Mutating a helical minibinder against a (2Fe-2S)-binding protein

An asparagine on a surface loop is the landmark of this site on the target, a (2Fe-2S)-binding protein from Myxococcota. A valine and an isoleucine form a hydrophobic patch beside it, and lysines and an arginine lie nearby. Nothing here rests on a binding measurement; every structure and effect is a prediction.

Target sequence: MPTVTIVSLVPGDGPKTAECRLGDTLFDAGAKVSAGIDTACVGKGTCGLCRVKIVAGAEHLNPFTDEERKHLGNVYHITKVRLACRCKLTGDVTIAVVRKK

Starting binder, 93 residues: SALERAMRRIENEASSLDEMIDGIRELIIVVKRMRRRSRRSRARRLLKDAIRALRDEARDVRRNRHELSVDQVRDRMDLAFDELREVVALMNQ

Structure prediction before any mutation:
């Protein structure tokens, strides 16, 4: 069963872990542990607010989607930011939640 | 700095997609100069990747201007600015 580790950038906060099923999204994982992944579209991928940074395990996610390209552009190569609702799990992943400014 | 000025041009001053493309092109020039000055292999690699990504973004904006707003491009670029600042911090270690 894939495990999602959600790290905090706040010193002193411990990571959260969610046990998921193959094909669950990173948004589903965050919801299981109340990680505070933002949304206005409730996982439909149309709002671009469910941003996470992939810390480890990017090879266990589907390729960058067209919907993600629409919201995140071509700077993905240097940011490692993805939309949690468009990332489907095939193995363990570690993420950090990103807030829109 | 030249980097901060180039980023603020995109962040605060560009009001059309043409101005965004021009701003991204100026940023590429600045990042190329940073890469030439960098002695650290990790920083040089990160800057190489940044230059490629910025070129791809300028091309995408140019080709898809009828589907993009200035605010959408600015939002995409804000994500890149945080990473560029981290590379500067690495260069200063």
């Amino acid at each position: 069963m894939p495990t999602v580790t959600i790290v905090s950038l706040v010193p002193g906060d411990g990571p959260k872990t969610a046990e998921c099923r193959l094909g669950d999204t990173l948004f589903d994982a965050g919801a299981k542990v109340s990680a505070g992944i933002d949304t206005a579209c409730v996982g439909k991928g149309t709002c671009g607010l469910c941003r996470v940074k992939i810390v480890a395990g990017a090879e266990h996610l589907n390729p960058f989607t067209d919907e993600e390209r629409k919201h995140l552009g071509n700077v993905y190569h240097i940011t490692k930011v993805r939309l949690a609702c468009r990332c489907k799990l095939t193995g363990d992943v570690t993420i950090a939640v990103v807030r829109k400014k | 700095s030249a980097l901060e000025r180039a980023m603020r041009r995109i962040e605060n001053e560009a009001s059309s997609l043409d101005e965004m493309i021009d701003g991204i092109r100026e940023l590429i020039i600045v990042v190329k100069r940073m890469r030439r000055r960098s002695r650290r292999s990790r920083a040089r690699r990160l800057l190489k990747d940044a230059i490629r990504a910025l070129r791809d973004e300028a091309r995408d904006v140019r080709r898809n201007r009828h589907e993009l707003s200035v605010d959408q491009v600015r939002d995409r670029m804000d994500l890149a600015f945080d990473e560029l600042r981290e590379v500067v911090a690495l260069m200063n270690q």

Helix 3 of the binder meets target Asn74, Val75 and Ile78, while helix 4 crosses target Leu72 to Thr79 and reaches the basic residues. Each mutant is made from, and compared with, the best design so far, called the parent sequence. Residues belong to the binder unless labelled as the target's.

Mutant 1. This has leucine in place of Glu57, alanine in place of Asp75 and glutamate in place of Asp82. Glu57 hydrogen-bonds to target Asn74, Asp75 forms salt bridges with target Arg51 and Lys100, and Asp82 has no steady partner. The mutant is predicted to lose affinity. No reliable complex emerges, perhaps because leucine and alanine cannot replace those polar bonds.

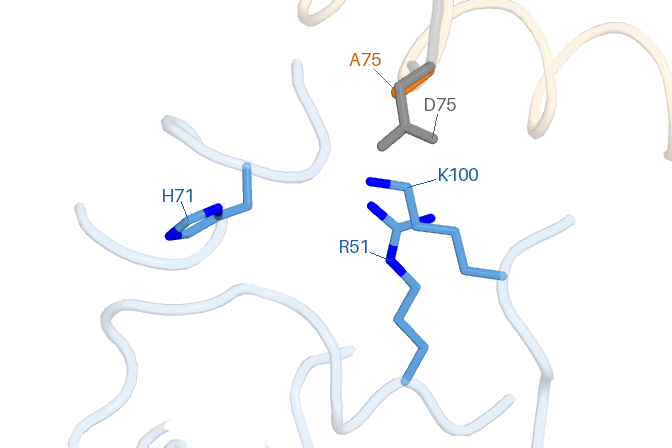
Alanine in place of Asp75, overlaid on the parent's pose near target Arg51 and Lys100, with the old side chain gray, the new orange and target residues blue. Here and below, any dashes link polar atoms that lie close in one sampled model; the text counts only contacts that most of the models share.

Mutant 2. Isoleucine goes in place of Ala80, which rests on target Val75 from helix 4. Modelling suggests that the binder retains its affinity. Ile80 reaches target Ile78 as well, so there seems to be room, but the added contact earns no promotion to parent.

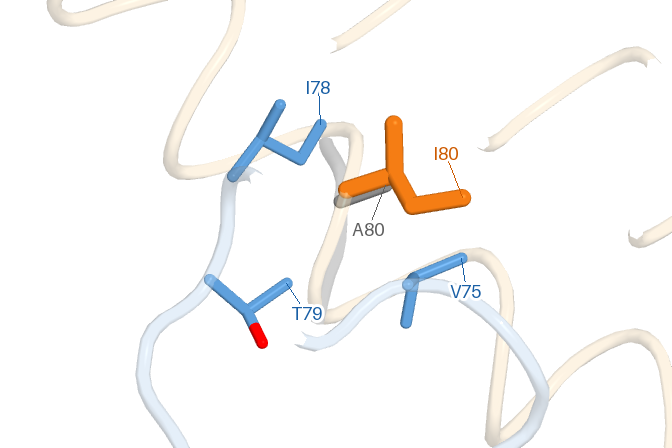
Isoleucine in place of Ala80, with target Val75, Ile78 and Thr79.

Mutant 3. Here leucine is in place of Asp60, glutamine in place of Ala80 and valine in place of Asp82. Asp60 grazes target Asn74, Ala80 meets target Val75, and Asp82 is free. Predicted association is disfavored relative to the parent sequence. The binding position becomes uncertain; leucine by a polar amide and glutamine by a hydrophobic patch are both plausible mismatches.

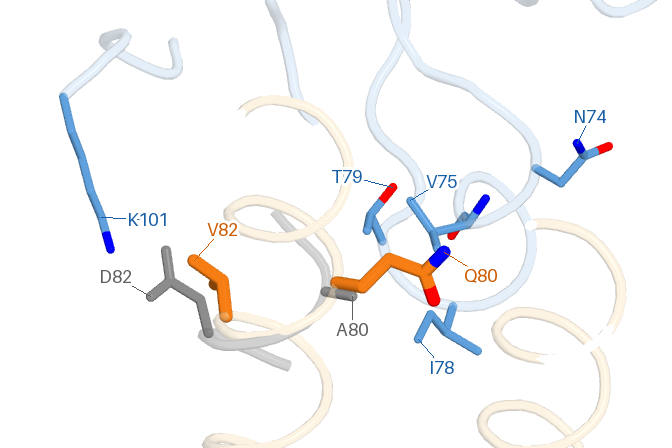
Glutamine in place of Ala80 and valine in place of Asp82, overlaid on the parent's pose near target Val75, Ile78 and Lys101.

Mutant 4. Valine in place of Glu57, the partner of target Asn74, is paired with isoleucine in place of Met77, which makes no steady contact. The mutant is expected to lose affinity. It finds no dependable placement. Both mutants lacking Glu57 fare this way, suggesting that its hydrogen bonds matter, though neither isolates it.

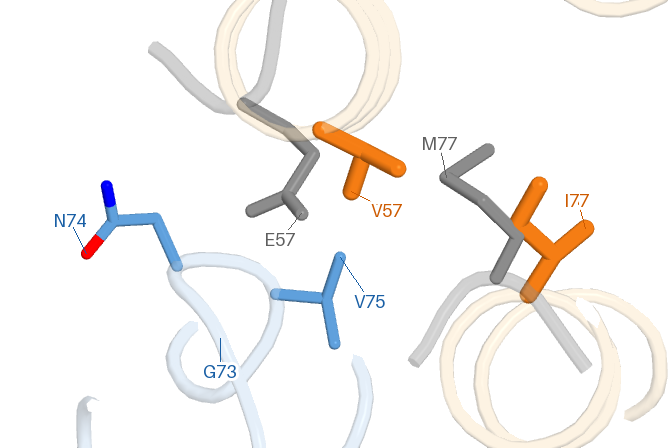
Valine in place of Glu57 and isoleucine in place of Met77, with target Asn74 and Val75.

Mutant 5. Phenylalanine goes in place of Ala50, which brushes target Ile78, and tryptophan in place of the unengaged Asp82. In the model, the binder retains its affinity. Phe50 lies against target Ile78 and Trp82 against target Lys101, possibly too peripherally to help. The parent sequence stands.

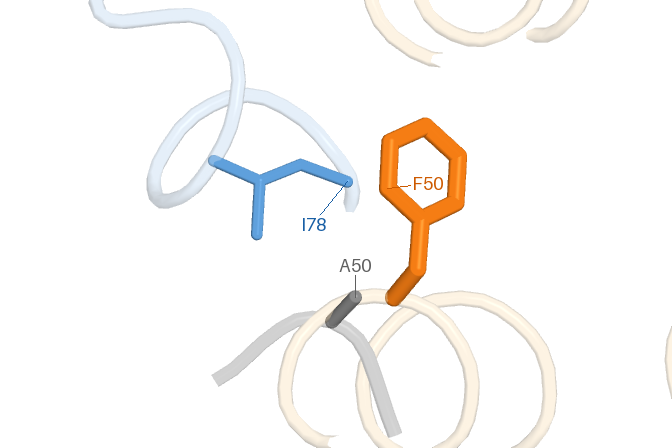
Phenylalanine in place of Ala50, with target Ile78.

Mutant 6. Helix 3 receives leucine in place of Asp49 and phenylalanine in place of Leu54; the old residues only skim target Ile78 and Val75, respectively. Computed association is favored over the parent sequence. Leu49 remains marginal, whereas Phe54 packs against both, probably covering the hydrophobic patch more fully. The two mutations are carried forward together.

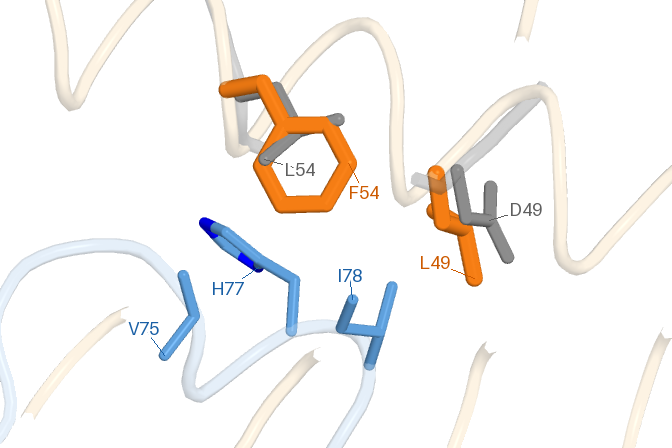
Phenylalanine in place of Leu54 and leucine in place of Asp49, with target Val75 and Ile78.

Mutant 7. This has tryptophan in place of Leu49 and leucine in place of Asp60, which lightly touch target Ile78 and Asn74, respectively. The mutant is predicted to lose much affinity. No convincing complex forms. Leu60 also features in mutant 3, hinting that the asparagine prefers a polar neighbor, but the bulky tryptophan may share the blame.

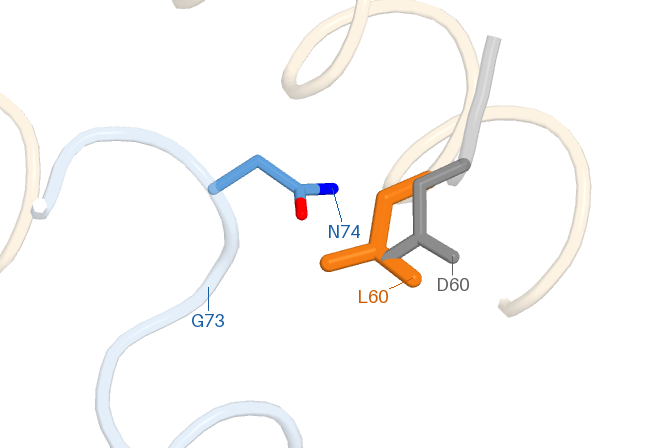
Leucine in place of Asp60, with target Gly73 and Asn74.

Mutant 8. Alanine goes in place of Glu83, which forms a salt bridge with target Lys53 and leans on target Thr79. Modelling suggests that affinity is retained. Ala83 makes only slight contact, but Glu86, a helical turn away, takes over the lysine and probably compensates. The parent sequence is unchanged.

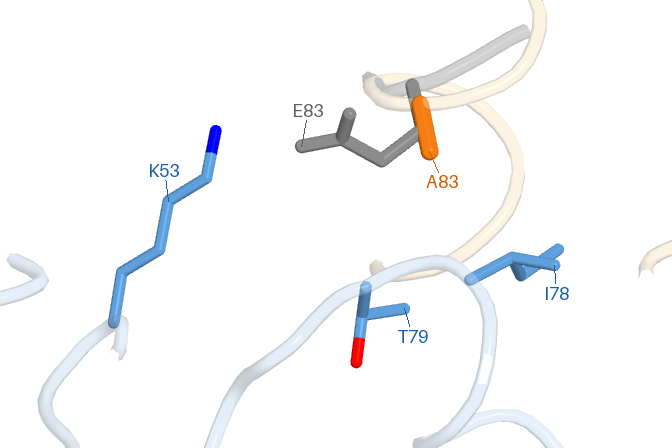
Alanine in place of Glu83, with target Lys53, Ile78 and Thr79.

Mutant 9. Helix 4 receives arginine in place of Gln72, which has no steady contact, and threonine in place of Arg76, which hydrogen-bonds to the backbone of target Lys70 and lies over target Leu72 and Gly73. Predicted association is strongly favored over the parent sequence. Arg72 assumes the bond to target Lys70, while Thr76 bonds to the backbone of target Leu72 and packs against that residue and target Val75. Asp60 gains a hydrogen bond to target Asn74 and Ala53 settles on target Val75, although Asp75 loses target Lys100. The shorter threonine may let the loop sit closer, but the credit belongs to the pair, and both are kept.

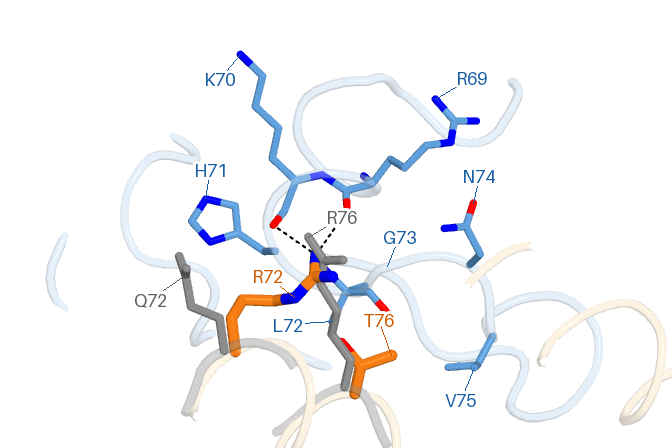
Threonine in place of Arg76 and arginine in place of Gln72, with target Lys70, Leu72, Gly73 and Val75.

Mutant 10. Isoleucine goes in place of Val87, a helix 4 residue with no steady target contact. The mutant is expected to gain affinity, and it becomes the parent sequence. Ile87 has no steady contact either; Thr76 picks up target Gly73 and Phe54 leaves target Val75. These shifts do not clearly explain the gain.

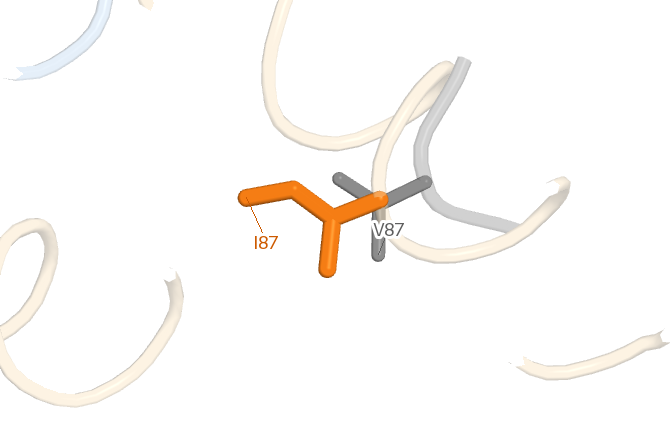
Isoleucine in place of Val87, with no target residue close enough to be drawn.

Mutant 11. Serine goes in place of Ala53, which sits against target Val75. The modelled binder retains its affinity. Serine makes the same contact, presumably because it is nearly as small, and the parent sequence stays.

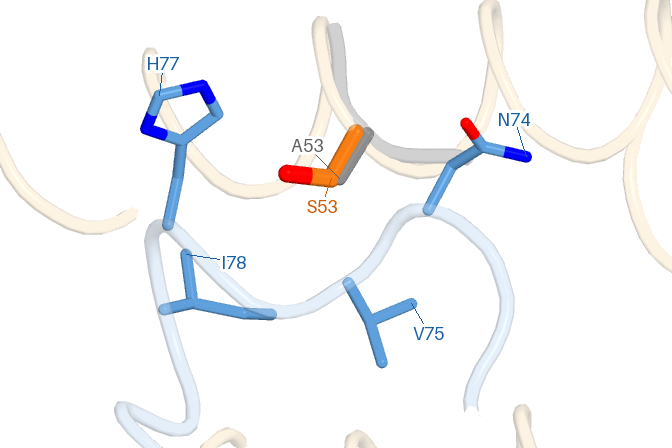
Serine in place of Ala53, with target Asn74, Val75 and Ile78.

Mutant 12. This combines serine in place of Ala53, glutamate in place of Asp71 and alanine in place of Glu83. Ala53 touches target Val75, Asp71 has no steady partner, and Glu83 bridges to target Lys53 while lying on target Ile78 and Thr79. Computed association is favored over the parent sequence, and all three are adopted. Ser53 and Ala83 preserve the packing, Glu86 takes over target Lys53, and Glu71 remains unengaged. Serine and alanine were each neutral alone, so Glu71 or the combination may be responsible; the contacts do not say which.

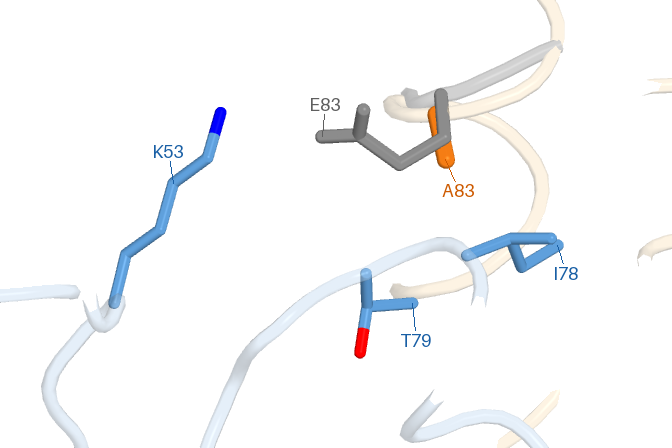
Alanine in place of Glu83, with target Lys53, Ile78 and Thr79.

Mutant 13. Glutamate goes in place of Asp75, the salt-bridge partner of target Arg51, and lysine in place of Leu79, which grazes target Arg51, Leu72, Thr79 and Val81. The mutant is predicted to lose much affinity. Glu75 scarcely reaches the arginine, Lys79 approaches target Lys101, Ala83 leaves target Thr79, and the Glu86 salt bridge breaks. Charge repulsion and lost ion pairs probably act together.

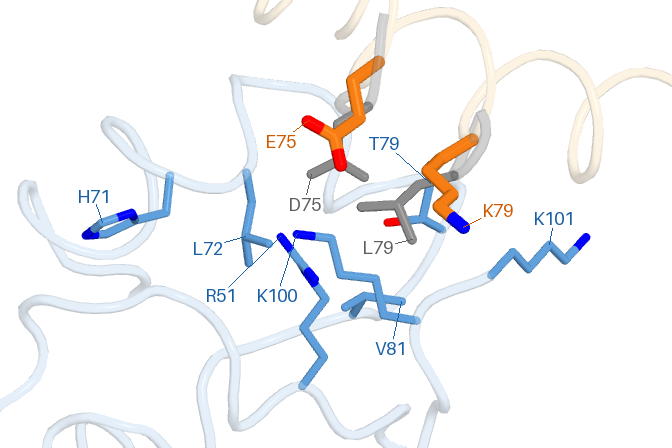
Lysine in place of Leu79 and glutamate in place of Asp75, with target Arg51, Thr79 and Lys101.

Mutant 14. This has histidine in place of Asp60 and tryptophan in place of both Arg72 and Thr76. Asp60 hydrogen-bonds to target Asn74, Arg72 now only skims target Arg69 to Gly73, and Thr76 bonds to the backbone of target Leu72. Modelling suggests a large loss of affinity. Both hydrogen bonds vanish, and although Trp76 touches target Gly73 and Val75, Asp56, Glu57 and Ala80 lose contacts with the loop. The large rings may hold it away.

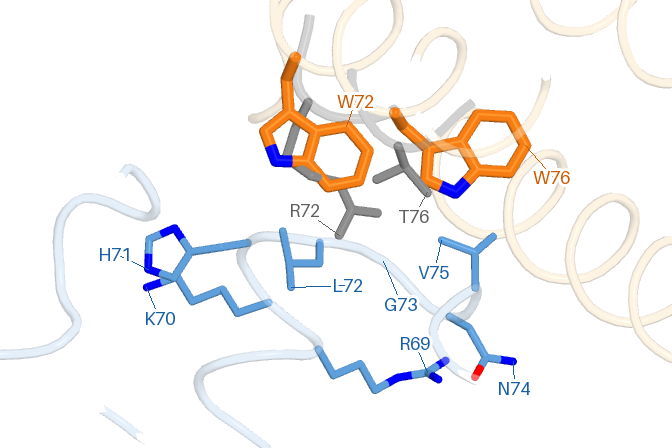
Tryptophan in place of Thr76 and of Arg72, with target Lys70, Leu72, Gly73 and Val75.

Mutant 15. Glutamate goes in place of Asp82, which by now forms a salt bridge with target Lys101. Predicted association is on par with the parent sequence, which is retained. Glu82 has no steady partner, so this bridge seems to contribute little.

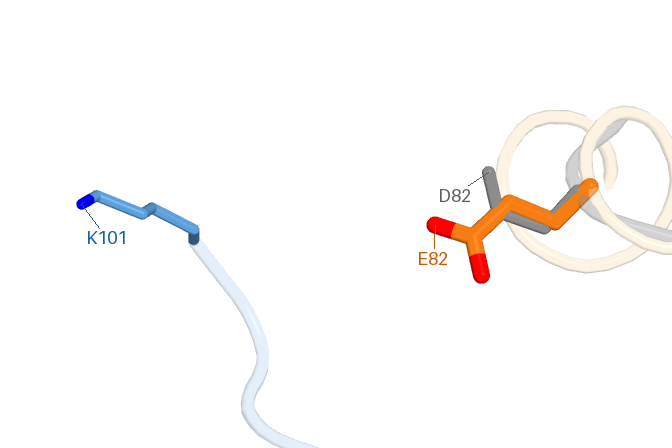
Glutamate in place of Asp82, with target Lys101.

Mutant 16. Lysine goes in place of Ala83, which rests on target Ile78 and Thr79, and tyrosine in place of Glu86, the partner of target Lys53. The mutant is expected to lose affinity. Lys83 touches only target Ile78, and Tyr86 disengages. Unlike mutant 8, this leaves the target's lysine without an acidic partner and adds a positive charge nearby, a likely cause.

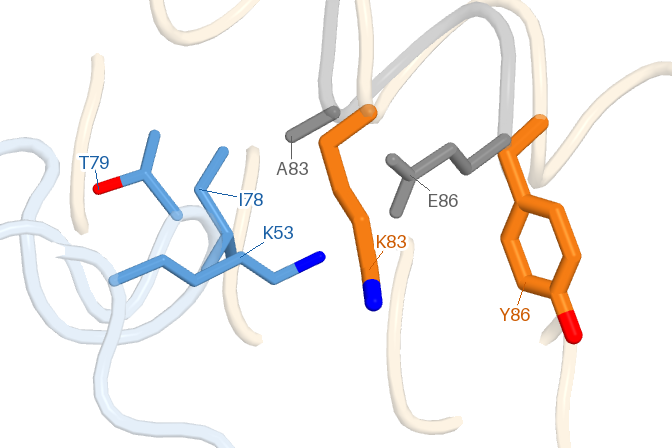
Lysine in place of Ala83 and tyrosine in place of Glu86, with target Lys53, Ile78 and Thr79.

Mutant 17. This has aspartate in place of Leu49 and isoleucine in place of both Arg72 and Ala80. Leu49 brushes target His77 and Ile78, Arg72 skims target Arg69 to Gly73, and Ala80 meets target Val75. In the model, the binder loses much affinity. No trustworthy arrangement is found. Earlier designs accommodate Asp49 and Ile80, which casts suspicion on Ile72, though the surrounding sequence has since changed.

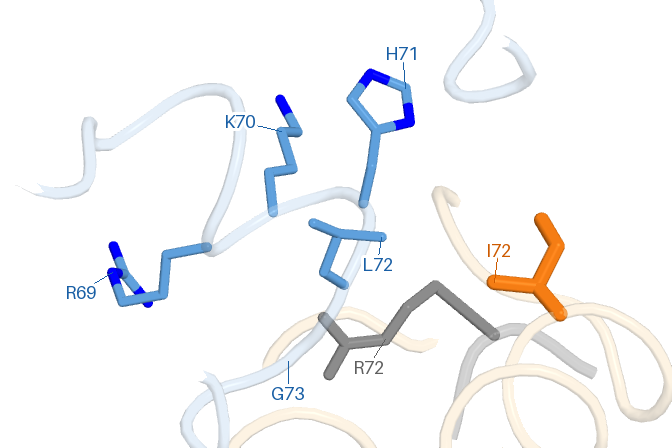
Isoleucine in place of Arg72, with target Arg69 to Gly73.

Mutant 18. Tryptophan goes in place of Phe54, which packs against target Ile78. Computed association is strongly disfavored relative to the parent sequence. Trp54 keeps that contact, but Glu57 loses a hydrogen bond to target Asn74. The larger ring probably disturbs the fit of helix 3 against the loop.

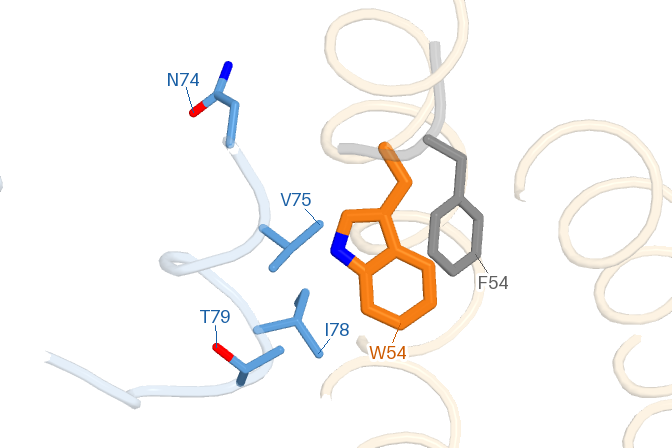
Tryptophan in place of Phe54, with target Asn74, Val75 and Ile78.

The best design is mutant 12, predicted to bind far better than the starting binder. It carries Leu49, Ser53, Phe54, Glu71, Arg72, Thr76, Ala83 and Ile87.

Final sequence: SALERAMRRIENEASSLDEMIDGIRELIIVVKRMRRRSRRSRARRLLKLAIRSFRDEARDVRRNRHELSVERVRDTMDLAFDALREIVALMNQ

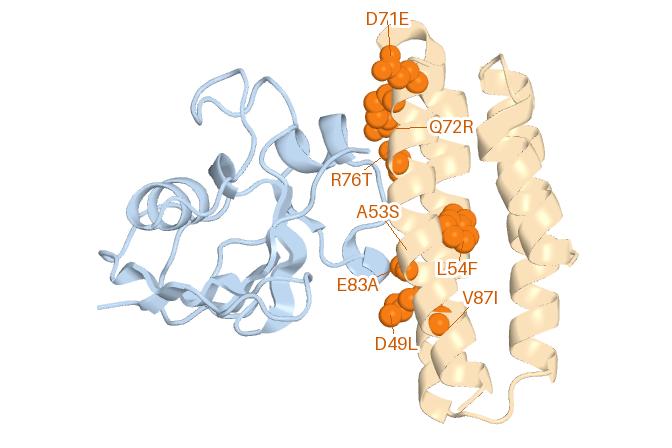
The final complex, with the target pale blue, the binder pale orange and side chains that differ from the start as orange spheres.

The predictions favor a close, polar fit around the target's loop: Glu57 and Asp60 hydrogen-bonding to target Asn74, Asp56 alongside, and a compact Thr76 bonding to the backbone of target Leu72, accompanied by Arg72. Over target Val75 and Ile78, they favor phenylalanine at 54, with small residues sufficient at 50, 53, 80 and 83. The target's basic residues suit acidic partners, Asp75 for target Arg51 and a glutamate at 83 or 86 for target Lys53, while position 82 is tolerant. Tryptophan at 54 is the clearest thing to avoid. On the weaker evidence of combined mutations, the predictions also disfavor hydrophobic residues at 57, 60 and 72, tryptophan at 76, and lysine at 79 or 83.